# Editing a minibinder against a restriction enzyme domain

The target is the Type I restriction enzyme R protein N-terminal domain-containing protein from a candidate division WOR-3 bacterium.

Target sequence: MAERPYNELIIHDQLIISLKQTIYRYPNEKYPYLKTYTNHPEKEKGIITQNDEFCYPDLIVIDLRNEKVIMVAEVETITTLNEEEAKEWKIFSSLSQHFALFYPKGYEFRIRELCRNIKIDSFLEYSEVEGKFKLEKKRIIF

Starting minibinder: MTDDELIRLAEYNYAIIIFIQERAERGGDEAALRRKGPEWVEELHRRGIDPDSDEEREILERSFAA

Computed backbone of the complex, before any changes:
């Protein structure tokens, strides 16, 4: 069962699908050796942690030539901006070359609190207007 | 391609998508802009433009004005 209220689950899964179709559209003609996997609404790809356990980041980009995890992205909603999720972000950051965190508009202060000791390569603030997502890249200073 | 060059792709993609959003809000044709997005990503990548730099913004602004 999802850890989010139903409306947040819809937003979460819709944004992940949108990201796969736009920002992280791989493979493509220029980068035929990259492959994007998503784990929502259905799990496509687990990656192995340092403890030999599988974890399932929302979105993963793998270089198929060497199976290296290049990019990981996590989408959070209001209910999931908490310390337990932050522990996962730290793990995901360590498993990729580039870790991006997508979070809802209005929560920059909360993100600053949660990420004080976590390496996040990019912060992307999202909002939804009339069925479309609007993104803003934020520089968060600690 | 080096790992560093591949990592920069994420940053270029963010810049392109956000730029397209901004132009579409001003009445631009979003579908047409998205079709050109891959060309802009390739250009930035080929030239080794620093992500989030003034040069990146200038290149995107010129490309749209054509």
């Amino acid at each position: 069962m999802a850890e989010r209220p139903y409306n947040e689950l819809i937003i979460h899964d819709q944004l992940i699908i949108s990201l796969k179709q736009t920002i992280y559209r791989y493979p493509n003609e220029k980068y035929p050796y990259l492959k994007t996997y998503t784990n929502h609404p259905e799990k496509e790809k687990g990656i192995i942690t340092q403890n030999d356990e599988f974890c399932y980041p929302d979105l993963i980009v793998i270089d198929l030539r060497n199976e290296k995890v290049i990019m990981v992205a996590e989408v959070e909603t209001i209910t999931t901006l908490n310390e337990e999720e932050a522990k996962e972000w730290k793990i995901f950051s360590s498993l990729s070359q580039h870790f991006a965190l997508f979070y809802p508009k209005g929560y920059e202060f909360r993100i600053r609190e949660l990420c004080r000791n976590i390496k996040i390569d990019s912060f992307l603030e999202y909002s939804e207007v009339e069925g479309k997502f609007k993104l803003e890249k934020k520089r968060i200073i600690f | 391609m080096t790992d560093d060059e591949l990592i920069r792709l994420a940053e270029y993609n963010y810049a392109i998508i956000i730029f397209i959003q901004e132009r579409a809000e001003r009445g631009g044709d979003e579908a047409a802009l998205r079709r050109k997005g891959p060309e802009w990503v390739e250009e930035l990548h080929r030239r080794g433009i620093d992500p989030d730099s003034d040069e990146e913004r200038e290149i995107l602004e010129r490309s749209f004005a054509a």

Every structure and binding outcome here is a computed prediction rather than a measurement.

## Along the first helix

Problem: Is the starting binder predicted to improve with Leu6→Ile and Glu11→Leu?

Solution: It appears not; predicted binding worsens greatly. Binder Leu6 rests against target Ile70, while Glu11 hydrogen-bonds to target His98 and Ser122 and forms a salt bridge with Lys137. The mutant has no reliable pose. Leucine cannot make those polar bonds, which may matter, but this pair alone cannot separate the edits.

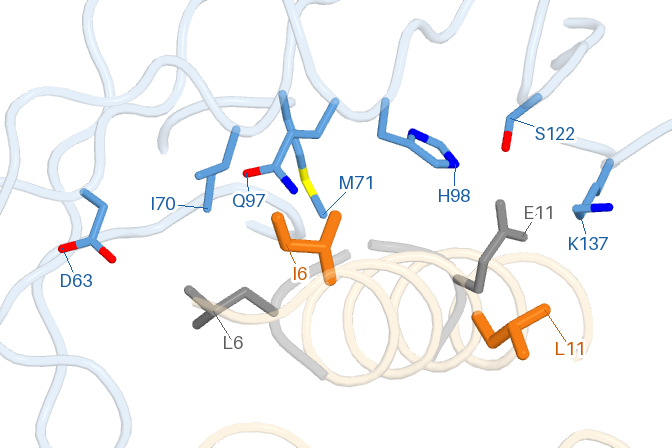
Leu6→Ile and Glu11→Leu near target Ile70, His98, Ser122 and Lys137, with old side chains gray, new ones orange and target residues blue. In every panel, a dashed line is a polar contact in that particular model; the text goes by what most predictions agree on, which may be fewer bonds.

Problem: Determine whether predicted binding rises after Tyr14→Gln and Glu25→Asp.

Solution: No, it falls. Binder Tyr14 lies against target Ile23, Tyr24, His98, Ser122 and Leu124, hydrogen-bonding to Tyr24, and Glu25 pairs with target Lys134. The mutant's placement is uncertain. Glutamine changes the contact surface and aspartate shortens the acid's reach, so either could be responsible.

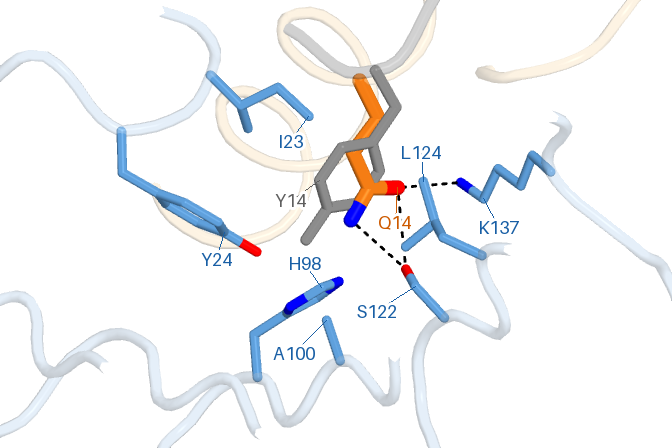
Tyr14→Gln with target Ile23, Tyr24, His98, Ser122 and Leu124.

Problem: In brief, what is the expected effect of Glu25→Phe on binding?

Solution: It is expected to diminish binding sharply. The binder trades its salt bridge to target Lys134 for an uncharged ring, and no trustworthy pose emerges. This suggests the site suits an acid better than a hydrophobic group.

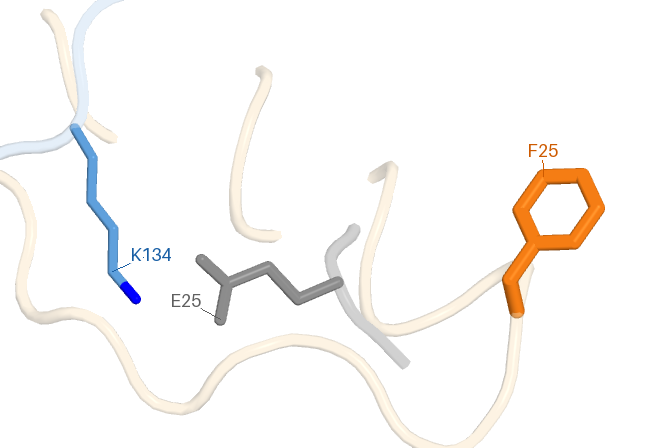
Glu25→Phe, laid onto the earlier design's pose, beside target Lys134.

Problem: Is this binder predicted to improve with Leu9→Trp?

Solution: It appears not; modelled binding is far worse. Binder Leu9 fits against target Tyr31 and Met71, whereas the mutant cannot be placed with confidence. Tryptophan is probably too bulky for that space. The starting design remains the parent sequence.

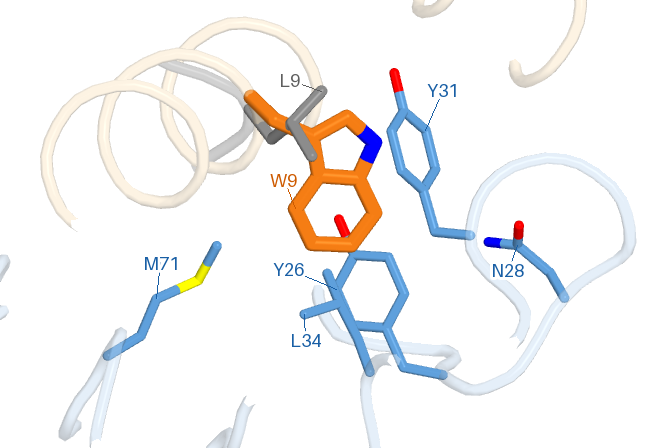
Leu9→Trp, laid onto the earlier design's pose, near target Tyr26, Tyr31 and Met71.

Problem: Determine whether predicted binding rises after Leu6→Ile alone.

Solution: Yes, it rises, and this mutant becomes the parent sequence. Binder Ile6 keeps the contact with target Ile70 and adds Leu34. Its branching may fit these hydrophobic strand residues better, even though hydrogen bonds to target Tyr26 and Tyr31 and some packing on His98 are lost elsewhere. This also points to Glu11→Leu as the likely liability in the earlier pair.

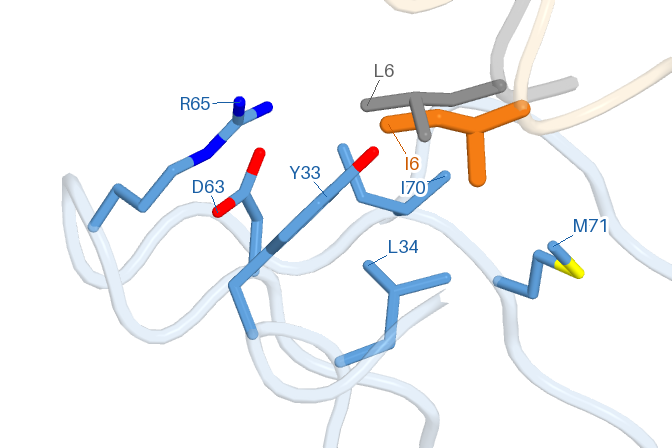
Leu6→Ile with target Leu34, Ile70 and Met71.

Problem: What is the expected effect of Gln21→Thr with Glu25→Leu?

Solution: They are expected to diminish binding greatly. Binder Thr21 still touches target Lys134 but lacks glutamine's hydrogen bond to the Leu135 backbone. Binder Leu25 meets target Val129 and gives up the Lys134 salt bridge. The new hydrophobic contact seems a poor exchange for these polar links, though neither edit can be singled out.

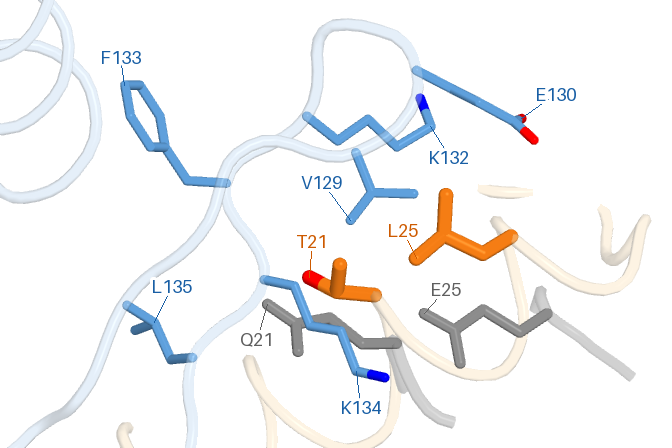
Gln21→Thr and Glu25→Leu near target Val129, Lys134 and Leu135.

## Around the amino terminus

Problem: Is this binder predicted to improve with Met1→Tyr and Glu25→Trp?

Solution: It appears not; predicted binding drops steeply. In the parent sequence, Met1 sits in the terminal loop against target Tyr31, and Glu25 pairs with target Lys134. The mutant has no dependable pose. Since an aromatic ring at position 25 is unfavorable by itself, the result says little about Tyr1.

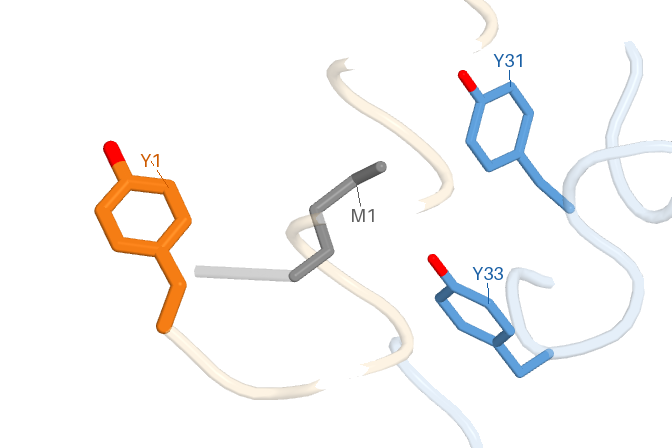
Met1→Tyr, laid onto the earlier design's pose, near target Tyr31 and Tyr33.

Problem: Determine whether predicted binding rises after Met1→Leu.

Solution: Yes, it rises, and the edit joins the parent sequence. Binder position 1 shifts from target Tyr31 to Tyr33. Nearby, binder Ile6 exchanges target Leu34 for Met71 and Gln97, and Leu9 gains Met71, while Ile7 leaves Gln97 and Glu42 loses a hydrogen bond to Tyr31. The compact leucine may let this end of the helix settle more snugly.

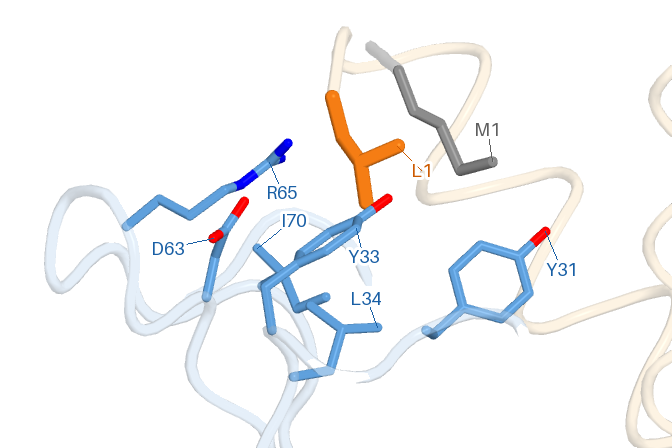
Met1→Leu with target Tyr31, Tyr33 and Leu34.

## The center of the interface and the second helix

Problem: Briefly, what is the expected effect of Tyr14→Glu, midway along the binder's first helix?

Solution: It is expected to enhance binding, and the edit is kept. Binder Glu14 gives up the ring's contacts with target Tyr24 and His98 but still touches Ile23 and Leu124. It also hydrogen-bonds to Ser122, as binder Glu11 ceases to, and forms a salt bridge with Lys137. The charge plausibly explains the gain, since the earlier glutamine could not form that bridge, although that mutant also carried another edit.

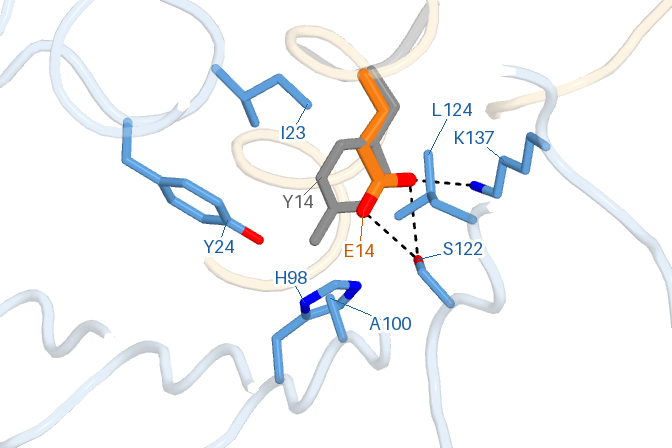
Tyr14→Glu with target Ile23, Ser122, Leu124 and Lys137.

Problem: Is this binder predicted to improve with Leu9→Asn and Glu42→Asp?

Solution: It appears not; computed binding worsens markedly. Binder Leu9 nestles among target Tyr26, Tyr31 and Met71; Asn9 hydrogen-bonds to Tyr26 and touches Tyr31 but loses Met71. On the second helix, Asp42 keeps the salt bridge to target Lys30 without glutamate's packing. Binder Asp3 also comes near the like charge of target Asp63. A polar group in a hydrophobic site is a plausible cause, but the edits are not separated.

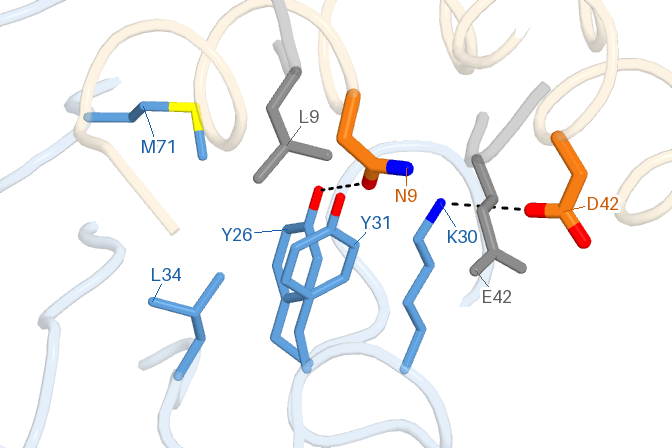
Leu9→Asn and Glu42→Asp with target Tyr26, Lys30, Tyr31 and Met71.

Problem: Determine whether predicted binding rises after Pro38→Asp.

Solution: No, it falls a long way. Binder Pro38, in the second helix, leans on target Lys30. An acid might seem a natural partner for lysine, yet the mutant yields no convincing pose. Proline's rigid ring may matter for packing or for the shape of the helix.

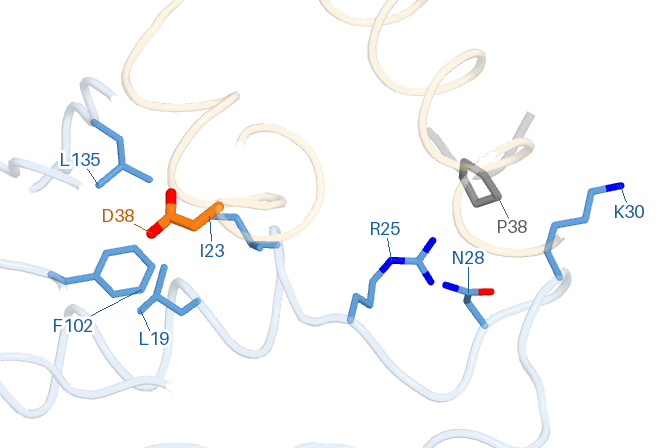
Pro38→Asp, laid onto the earlier design's pose, near target Ile23, Asn28 and Lys30.

Problem: What is the expected effect of Asn13→Met on binding?

Solution: It is expected to have essentially no effect, so the parent sequence stands. Both binder side chains touch target Ile23, but methionine lacks asparagine's hydrogen bond to Tyr26. That bond appears dispensable, or is offset by hydrophobic contact.

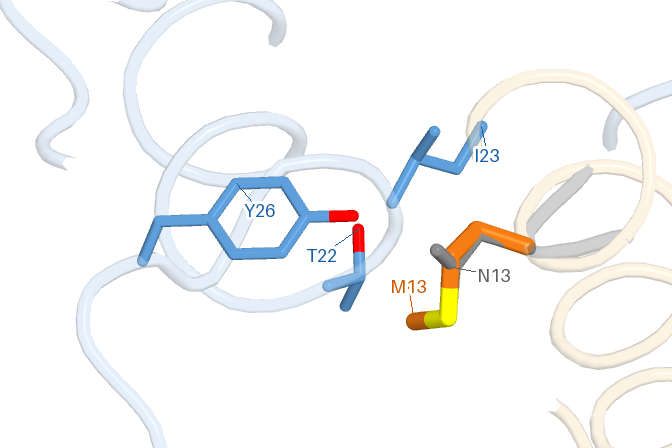
Asn13→Met with target Thr22, Ile23 and Tyr26.

Problem: Is this binder predicted to improve with Gly37→Ala?

Solution: It appears not; predicted binding is much worse. Neither residue at this second-helix position steadily touches the target, so direct contacts do not explain the result. Binder Leu1 and Ile6 do change partners, with Ile6 leaving target Met71 and Gln97 for Leu34. The added methyl group may disturb the binder's own shape.

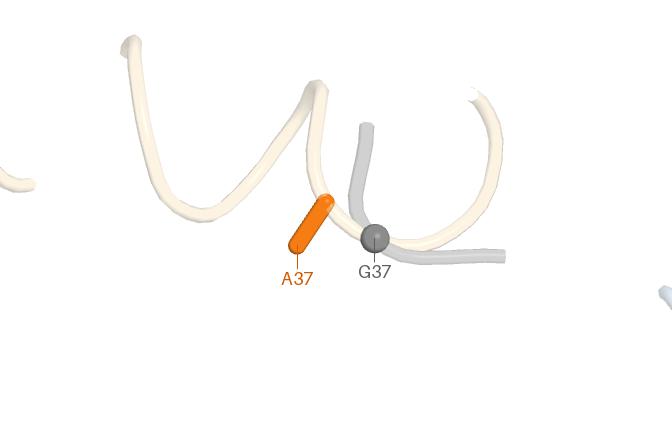
Gly37→Ala, with no target residue close enough to be drawn.

Problem: Determine whether predicted binding rises after Ile17→Val.

Solution: No, it stays about flat, and the edit is not kept. Binder Val17 covers target Thr22 and Ile23 as isoleucine does, though elsewhere Leu1 loses target Leu34 and Leu9 loses Tyr26. This loop apparently accepts either branched hydrophobic residue.

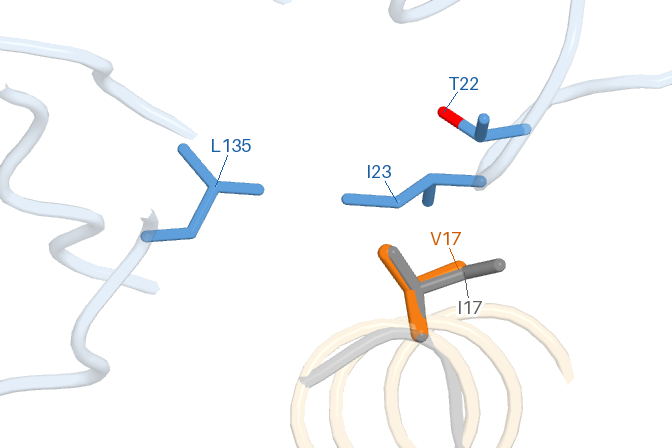
Ile17→Val with target Thr22, Ile23 and Leu135.

Problem: In short, what is the expected effect of Gln21→Ser?

Solution: It is expected to diminish binding severely. Binder Gln21 lies along target Lys134 and hydrogen-bonds to the backbone of Leu135, while the mutant has no well-defined pose. Serine, like threonine earlier, is probably too short to reach that strand's backbone.

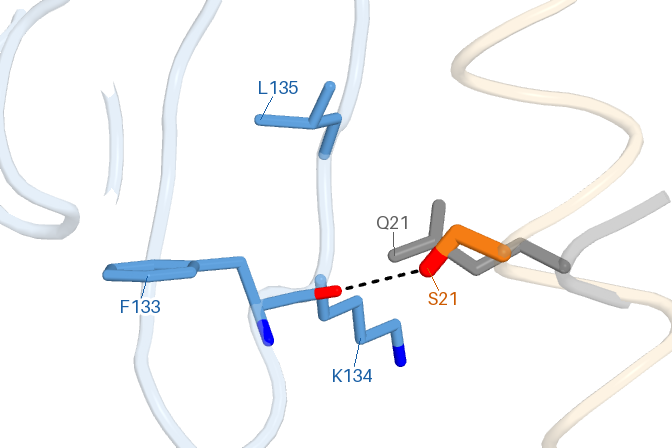
Gln21→Ser with target Phe133, Lys134 and Leu135.

Problem: Is this binder predicted to improve with Asn13→Met and His45→Met?

Solution: It appears so, and both edits enter the parent sequence. Binder Met13 again touches target Ile23 without bonding to Tyr26. Position 45, in the second helix, only grazes target Tyr31 with either side chain. Since Asn13→Met alone is neutral, the gain likely comes from His45→Met or the combination, but the contacts do not show why.

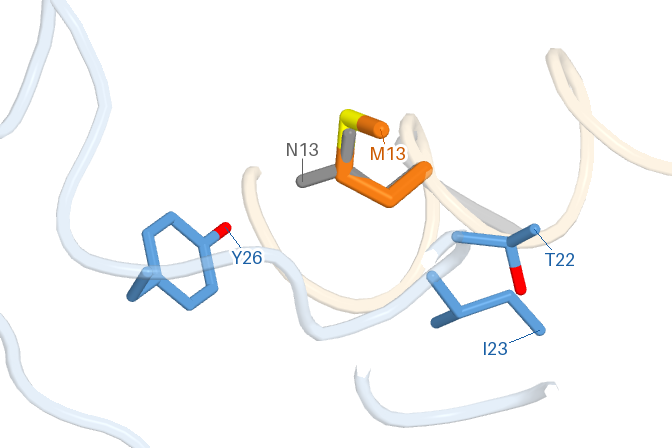
Asn13→Met beside target Thr22, Ile23 and Tyr26.

Problem: Determine whether predicted binding rises after Glu30→Gly.

Solution: No, it falls steeply, and the edit is dropped. Binder Glu30 only brushes target Lys132, yet the mutant has no credible pose. So faint a contact hardly explains this; glycine may loosen the second helix, or the nearby charge may matter.

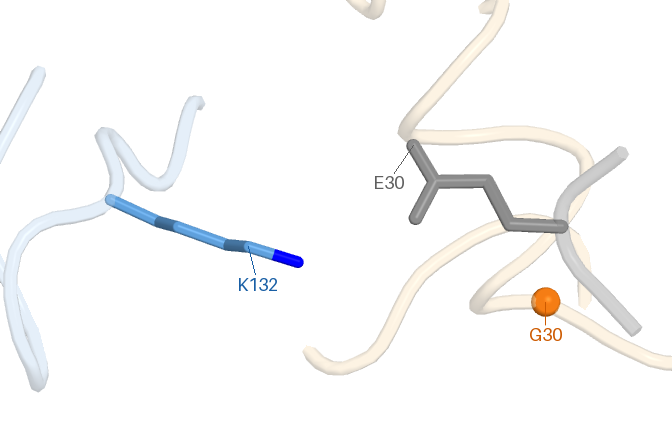
Glu30→Gly, laid onto the earlier design's pose, beside target Lys132.

## The whole interface

The best design carries Met1→Leu, Leu6→Ile, Asn13→Met, Tyr14→Glu and His45→Met. It is predicted to bind far better than the starting design, with a confidently modelled interface.

Final minibinder: LTDDEIIRLAEYMEAIIIFIQERAERGGDEAALRRKGPEWVEELMRRGIDPDSDEEREILERSFAA

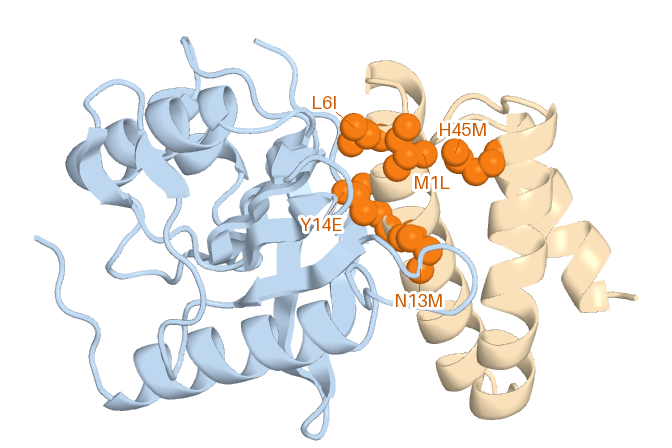
The final complex, with the target pale blue, the binder pale orange and side chains that differ from the start as orange spheres.

Against this target, the predictions favor a first helix that is hydrophobic at one end and acidic near its middle. Binder Leu1, Ile6, Leu9 and Ala10 cover target Leu34, Ile70, Met71 and the Tyr26 and Tyr31 rings with modestly sized side chains, while binder Asp3 pairs with target Lys68. Glutamates at binder positions 11 and 14 hydrogen-bond to target His98 and Ser122, respectively, and join binder Asp52 around target Lys137.

Farther along, binder Ile18 lies on the target strand from Leu135 to Lys137, and position 21 favors glutamine's reach to the Leu135 backbone. Facing target Ile23, there is more freedom: asparagine or methionine serves at binder position 13, and isoleucine or valine at 17. On the second helix, binder Val41 meets target Tyr31 and Glu42 pairs with Lys30.

The predictions argue against tryptophan at binder position 9, and probably asparagine there too, as well as leucine at 11 and short side chains at 21. They favor keeping Glu25, since every mutant that replaces it fares worse, although its salt bridge is not among the final contacts. They also favor leaving Glu30, Gly37 and Pro38 alone, however little of the target those residues touch.